# Tuning a nanobody against a willow J domain-containing protein

The nanobody covers a mostly helical surface on a J domain-containing protein from Salix. Hydrophobic side chains sit there alongside positively charged arginines and lysine, with neighboring loops completing the site.

Target sequence: MLGVAEEQFLGKRFRAAYDTAMVAKTLDPFFGDGCIEKHLAVYRVHTSSLSKNSLTGDTDWHCVLGIKDRRAARREIILRFCRNLKLVHPDYNPSSAARGAYELISNALMALIEISVM

Starting nanobody: QVQLVQSGGGLVQAGGSLRLSCAASVRISSFINMGWYRQAPGKQRELVADITEDDDTDYADSGKGRFTISRDNAKNTVYLQMNRLKPEDTAVYYCHALAIGRGLIEAWGQGTQVTVSS

All structures and binding outcomes here are computed rather than measured. Numbering is sequential along each chain and follows no antibody scheme.

At the start, the binder's CDR2 loop forms salt bridges from E53 to target R74, D56 to target R75, and D50 and D58 to target K86. In CDR3, L98, I100 and L104 rest on hydrophobic target residues. Each trial modifies the baseline, meaning the best design so far.

## Trial 1: T52→G/R102→L

Binder T52 in CDR2 rests against target I78, while R102 in CDR3 only grazes target M110. The sequence containing both substitutions is predicted to bind more loosely than the baseline.

G52 has no steady contact, L102 remains peripheral, and binder D56 loses its packing against target L79. Removing the threonine side chain may loosen CDR2, though the two effects cannot be separated.

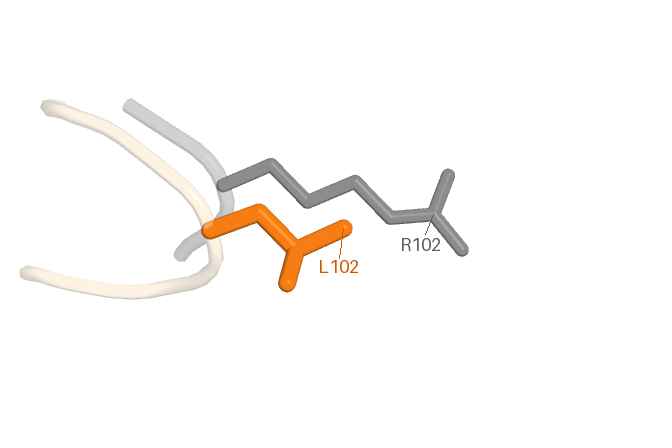
R102→L, with no target residue near enough to draw; close-ups show old side chains in gray, new ones in orange and target residues in blue. These views use one predicted model apiece and draw its polar contacts as dashes; the text follows the consensus of the predictions, so the two can differ.

## Trial 2: T52→W/G103→I

This enlarges both T52, which sits on target I78, and CDR3's G103, which skims target M110. Checked in silico, the pair looks like a downgrade.

W52 reaches target L79, C82, R83 and K86, and I103 meets target M118. However, the binder shifts and its E53 loses the bridge to target R74, suggesting that the added bulk displaces useful contacts.

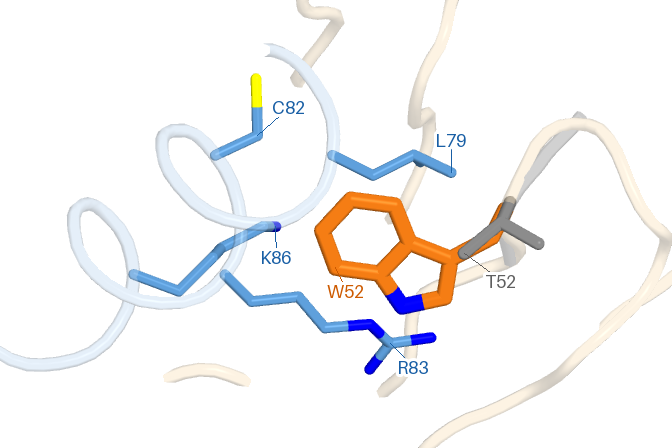
T52→W with target L79, C82, R83 and K86, the old binder overlaid on the new pose.

## Trial 3: D58→R

In CDR2, D58 pairs with target K86. Taken alone, this charge reversal is predicted to bind far less tightly than the baseline.

The variant has no reliably placed complex, so its contacts are unknown. Repulsion between arginine and the target's lysine is a plausible cause.

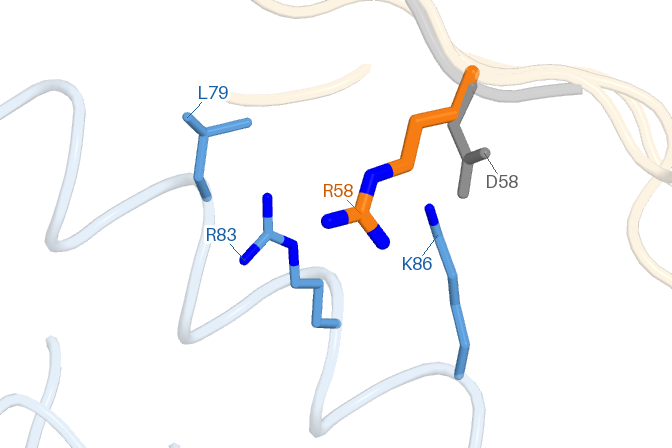
D58→R overlaid on the earlier design's pose, with target L79, R83 and K86.

## Trial 4: D55→G

D55 lies in CDR2 without a steady target partner. Next to the baseline, the glycine variant is predicted to bind better, and it is carried forward.

G55 has no steady partner either, and binder D56 stops packing against target L79, so contacts do not explain the gain. Glycine might ease the turn or reduce crowding of negative charges.

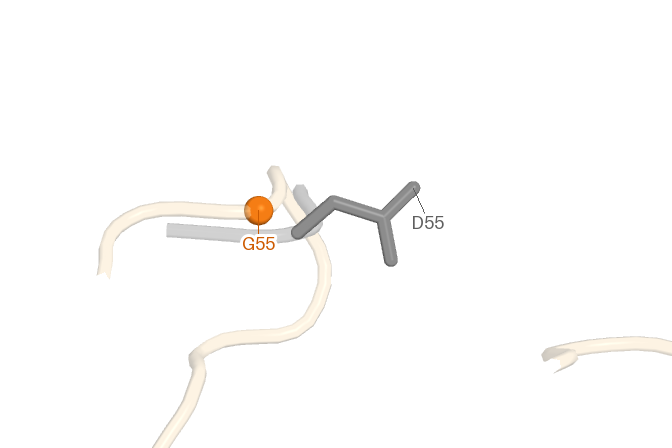
D55→G, with no target residue near enough to draw.

## Trial 5: E53→N/D58→E

Binder E53 bridges to target R74 and leans on I78, while binder D58 pairs with target K86. In this variant, predicted recognition of the target is poorer than in the baseline.

The longer E58 bridges to both target R83 and K86, but N53 holds nothing steadily. The loss at position 53 probably outweighs the extra bridge, although neither substitution is isolated.

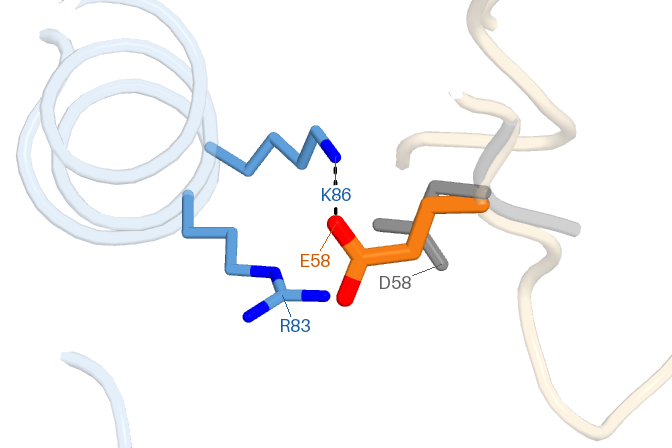
D58→E with target R83 and K86.

## Trial 6: G103→R

G103 in CDR3 only brushes target M110. Arginine is evaluated here for its computed effect on binding, and the call is neutral, so the baseline keeps glycine.

R103 makes similarly faint contact, and binder D56 regains target L79. This position seems to have room for a long, charged side chain without making use of it.

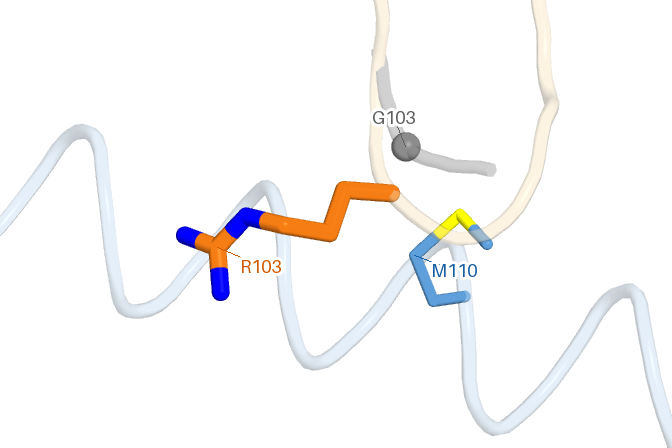
G103→R with target M110.

## Trial 7: L104→R

CDR3's L104 lies against the aromatic rings of target F81 and Y102. The sequence containing arginine is predicted to bind more loosely.

R104 still packs against target Y102, hydrogen-bonds to it and forms a salt bridge with target E103, but gives up F81. The polar gains apparently fail to repay the lost hydrophobic fit.

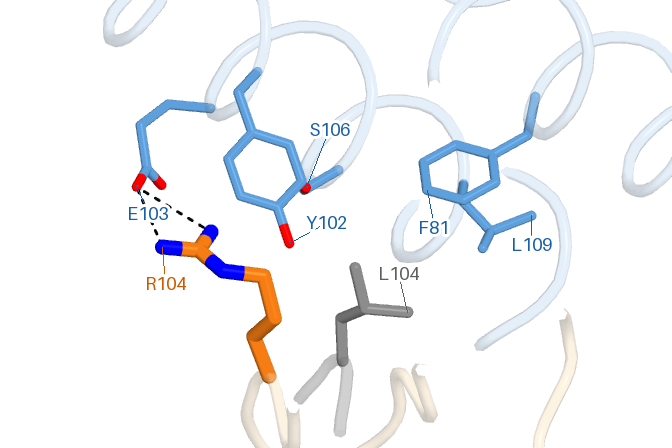
L104→R with target F81, Y102, E103, S106 and L109.

## Trial 8: D50→E/E53→L/L98→N

Binder D50 pairs with target K86, E53 engages target R74 and I78, and L98 covers target L85. Checked in silico, the combination looks like a downgrade.

E50 keeps its bridge and adds target C82. L53 touches the same partners without a charge pair, while N98 only skims target F81, L85 and Y102. Either the missing bridge or the thinner CDR3 packing could be responsible.

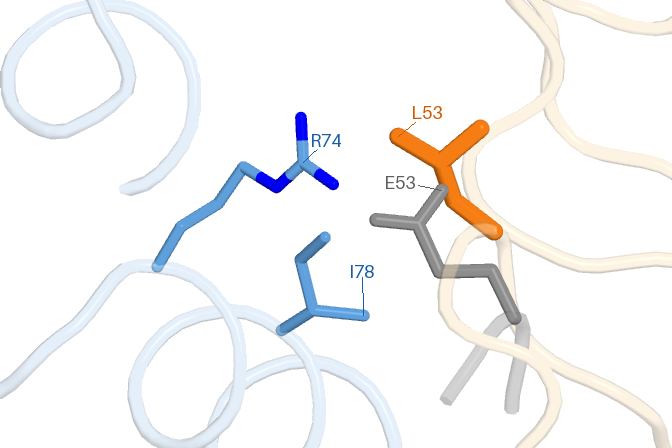
E53→L with target R74 and I78.

## Trial 9: T52→P/T57→V/D58→F

Within CDR2, T52 contacts target I78, T57 has no steady partner, and D58 bridges to target K86. This variant is expected to bind far less tightly than the baseline.

P52 moves to target L79, V57 stays unengaged, and F58 lies against target K86 with no charge to offer. Binder D56 also loses its bridge to target R75. Losing those charge pairs is a likely cause, and proline may distort the loop.

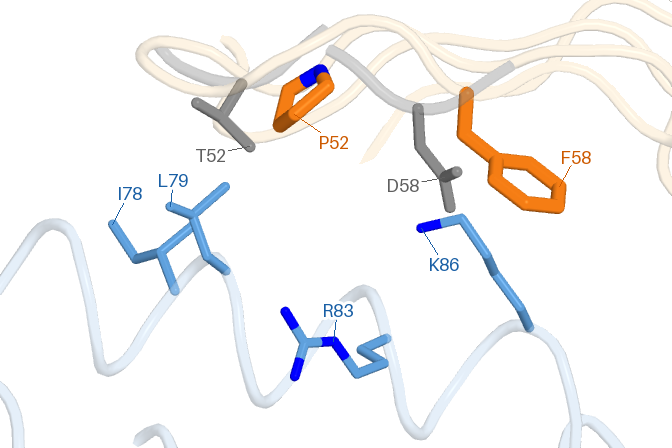
T52→P/D58→F with target I78, L79, R83 and K86.

## Trial 10: T52→I

Binder T52, against target I78, becomes a larger branched residue with no hydroxyl. Next to the baseline, the variant is predicted to bind far worse.

I52 only grazes target I78, L79 and C82, although binder D54 gains a bridge to target R75. Extra hydrophobicity buys no extra packing here, which suggests that threonine's size or hydroxyl helps seat the loop.

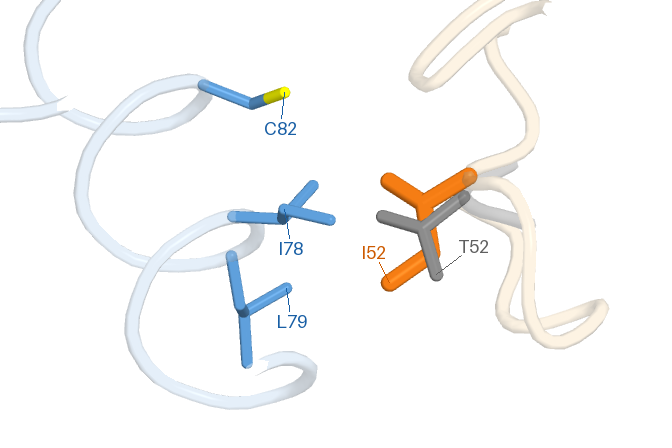
T52→I with target I78, L79 and C82.

## Trial 11: T52→F/R102→F/L104→W

Aromatics replace T52 on target I78, R102 near target M110, and L104 on target F81 and Y102. Predicted recognition is far poorer than in the baseline.

F52 meets target L79 and C82, F102 has no steady contact, and W104 adds target S106, L109 and M110. Meanwhile, binder E53 loses target I78 and binder I100 loses target M110. The rings may crowd their neighbors out of position.

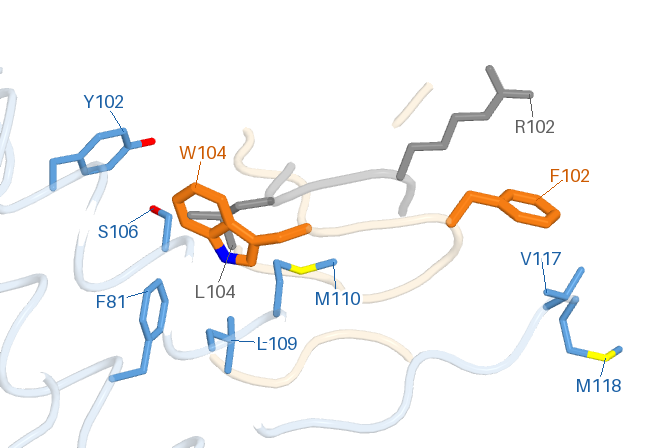
L104→W/R102→F with target F81, Y102, S106, L109, M110, V117 and M118.

## Trial 12: R102→V/G103→W

Both CDR3 residues make only glancing contact with target M110. The pair is evaluated for its computed effect on binding, and the call is unfavorable.

W103 now settles against that methionine, while V102 remains marginal. The contacts do not explain the decline.

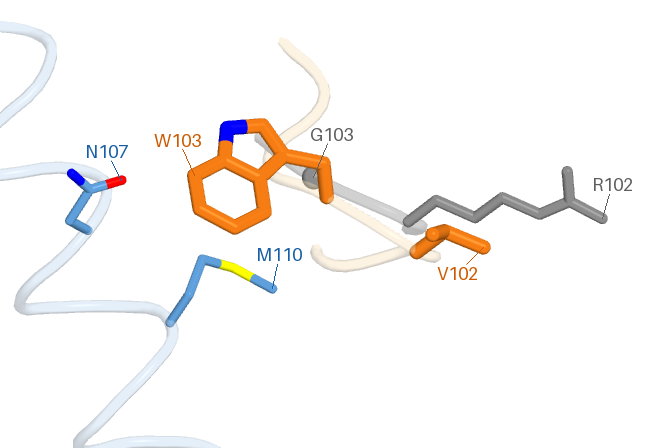
G103→W/R102→V with target N107 and M110.

## Trial 13: E53→F

Binder E53 supplies a salt bridge to target R74 and packing against target I78. The sequence containing phenylalanine is predicted to bind far more loosely.

F53 spreads over target R75, I78 and L79, and binder T52 slips from target I78 to L79. Together with the asparagine and leucine variants, this suggests that packing cannot replace the acid at position 53.

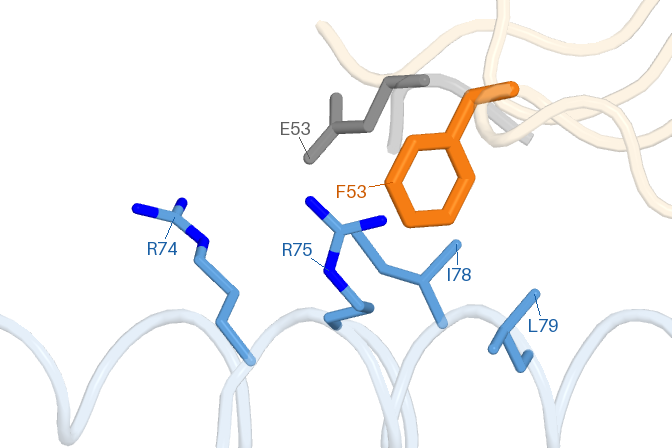
E53→F with target R74, R75, I78 and L79.

## Trial 14: N33→G/D54→G

N33 in CDR1 touches target C82, and D54 in CDR2 leans on target R75. Checked in silico, the pair looks like a wash, and the baseline stands.

G54 forms a backbone hydrogen bond with target R75, while G33 loses steady contact. Binder D50 loses its bridge to target K86 as binder D58 gains one to target R83. Gains and losses may cancel.

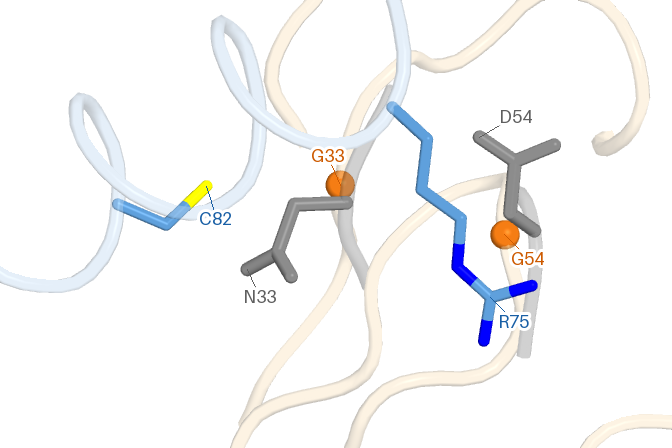
D54→G/N33→G with target R75 and C82.

## Trial 15: F31→L/D54→G

F31 in CDR1 has no steady target contact, and binder D54 rests on target R75. This variant is expected to bind more tightly than the baseline, so both substitutions are carried forward.

G54 again makes the backbone hydrogen bond to target R75, binder D56 regains target L79, and L31 stays unengaged. The hydrogen bond is a plausible contributor, but an indirect effect of L31 cannot be excluded.

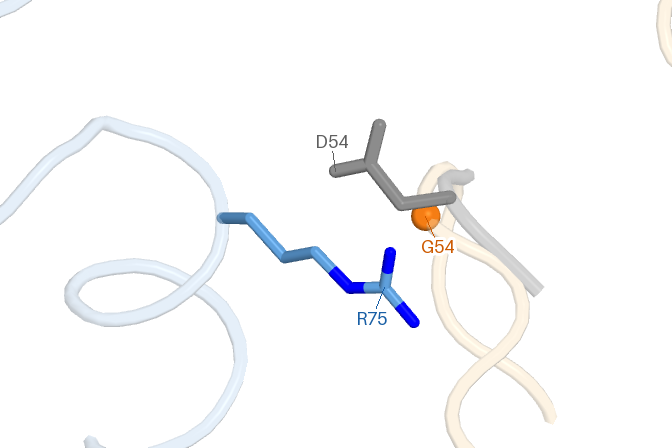
D54→G with target R75.

## Trial 16: T57→I/A99→Y/G103→R

Neither T57 in CDR2 nor A99 in CDR3 steadily contacts the target, and G103 only brushes target M110. Next to the baseline, the variant is predicted to bind better, and all three substitutions are kept.

The new residues are no more engaged than the old. Elsewhere, binder T52 gains target C82 and binder L104 gains target S106, while binder I32 loses target F81. The loops may sit better overall. G103→R alone was neutral in an earlier baseline, and no single substitution can take the credit.

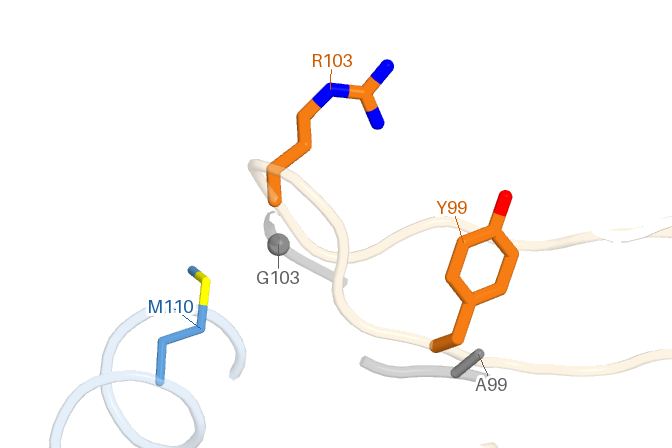
G103→R/A99→Y with target M110.

## Trial 17: G54→L

Binder G54 hydrogen-bonds through its backbone to target R75. In the leucine variant, predicted recognition is poorer than in the baseline.

L54 trades that bond for packing against the same arginine. Binder T52 loses target C82, and binder L98 moves from target L85 to F81. Since neither aspartate nor leucine makes the backbone bond, glycine may permit a loop shape that they disfavor.

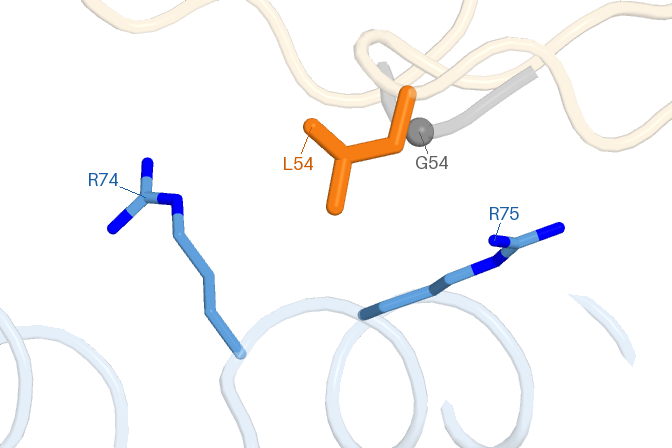
G54→L with target R74 and R75.

## Trial 18: R103→P/L104→F

Binder R103 skims target M110, while L104 sits against target F81, Y102 and S106. The pair is evaluated for its computed effect on binding, and the call is unfavorable.

P103 meets target S106 and M110, and F104 adds target L85 and L109. However, the binder's framework loses Y37's packing against target Y92 and Q44's hydrogen bond to the target D91 backbone. Binder I100 also loses target L109. Local gains seem to come at the expense of the wider fit.

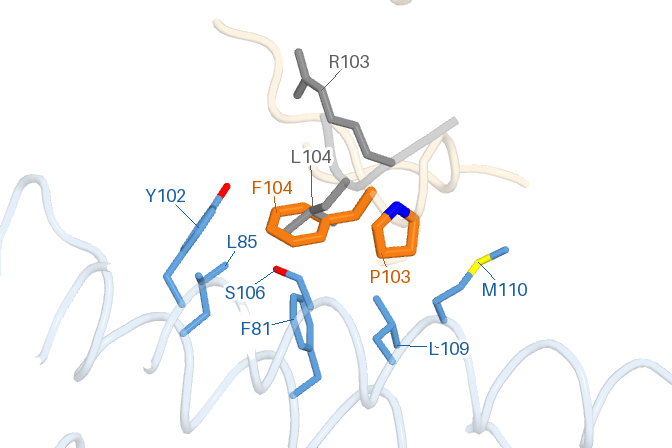
L104→F/R103→P with target F81, L85, Y102, S106, L109 and M110.

## The resulting design

The best design comes from trial 16 and carries F31→L/D54→G/D55→G/T57→I/A99→Y/G103→R. It is predicted to bind far better than the starting nanobody, with a confidently modelled interface.

Final sequence: QVQLVQSGGGLVQAGGSLRLSCAASVRISSLINMGWYRQAPGKQRELVADITEGGDIDYADSGKGRFTISRDNAKNTVYLQMNRLKPEDTAVYYCHALYIGRRLIEAWGQGTQVTVSS

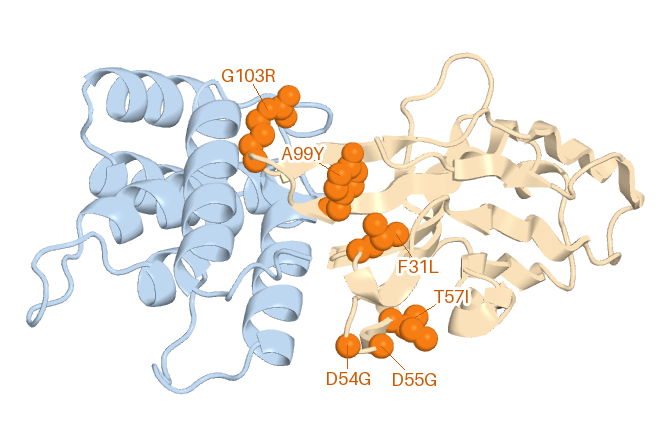
The final complex, with the target in pale blue, the binder in pale orange and side chains that differ from the start as orange spheres.

## What this target wants from a binder

The predictions favor acids facing the target's basic residues: binder E53 for target R74, D56 for target R75, and D50 and D58 for target K86. Within that loop, they favor threonine at 52 against target I78 and C82, and glycines at 54 and 55.

In CDR3, the favored design keeps aliphatic side chains: L98 on target L85, I100 on target L109, M110 and I115, and L104 on target F81, Y102 and S106. Binder I32 and N33 cover target I78 and C82, while binder Y37, Q44, R45 and E106 engage the target loop containing H89, D91 and Y92.

The predictions argue against removing the acids at binder positions 53 and 58, replacing T52, or putting arginine at 104. Aromatics at 104 also fare poorly, though they appear only in combinations. The predicted gains come from changes around the main contacts that leave the anchoring side chains in place.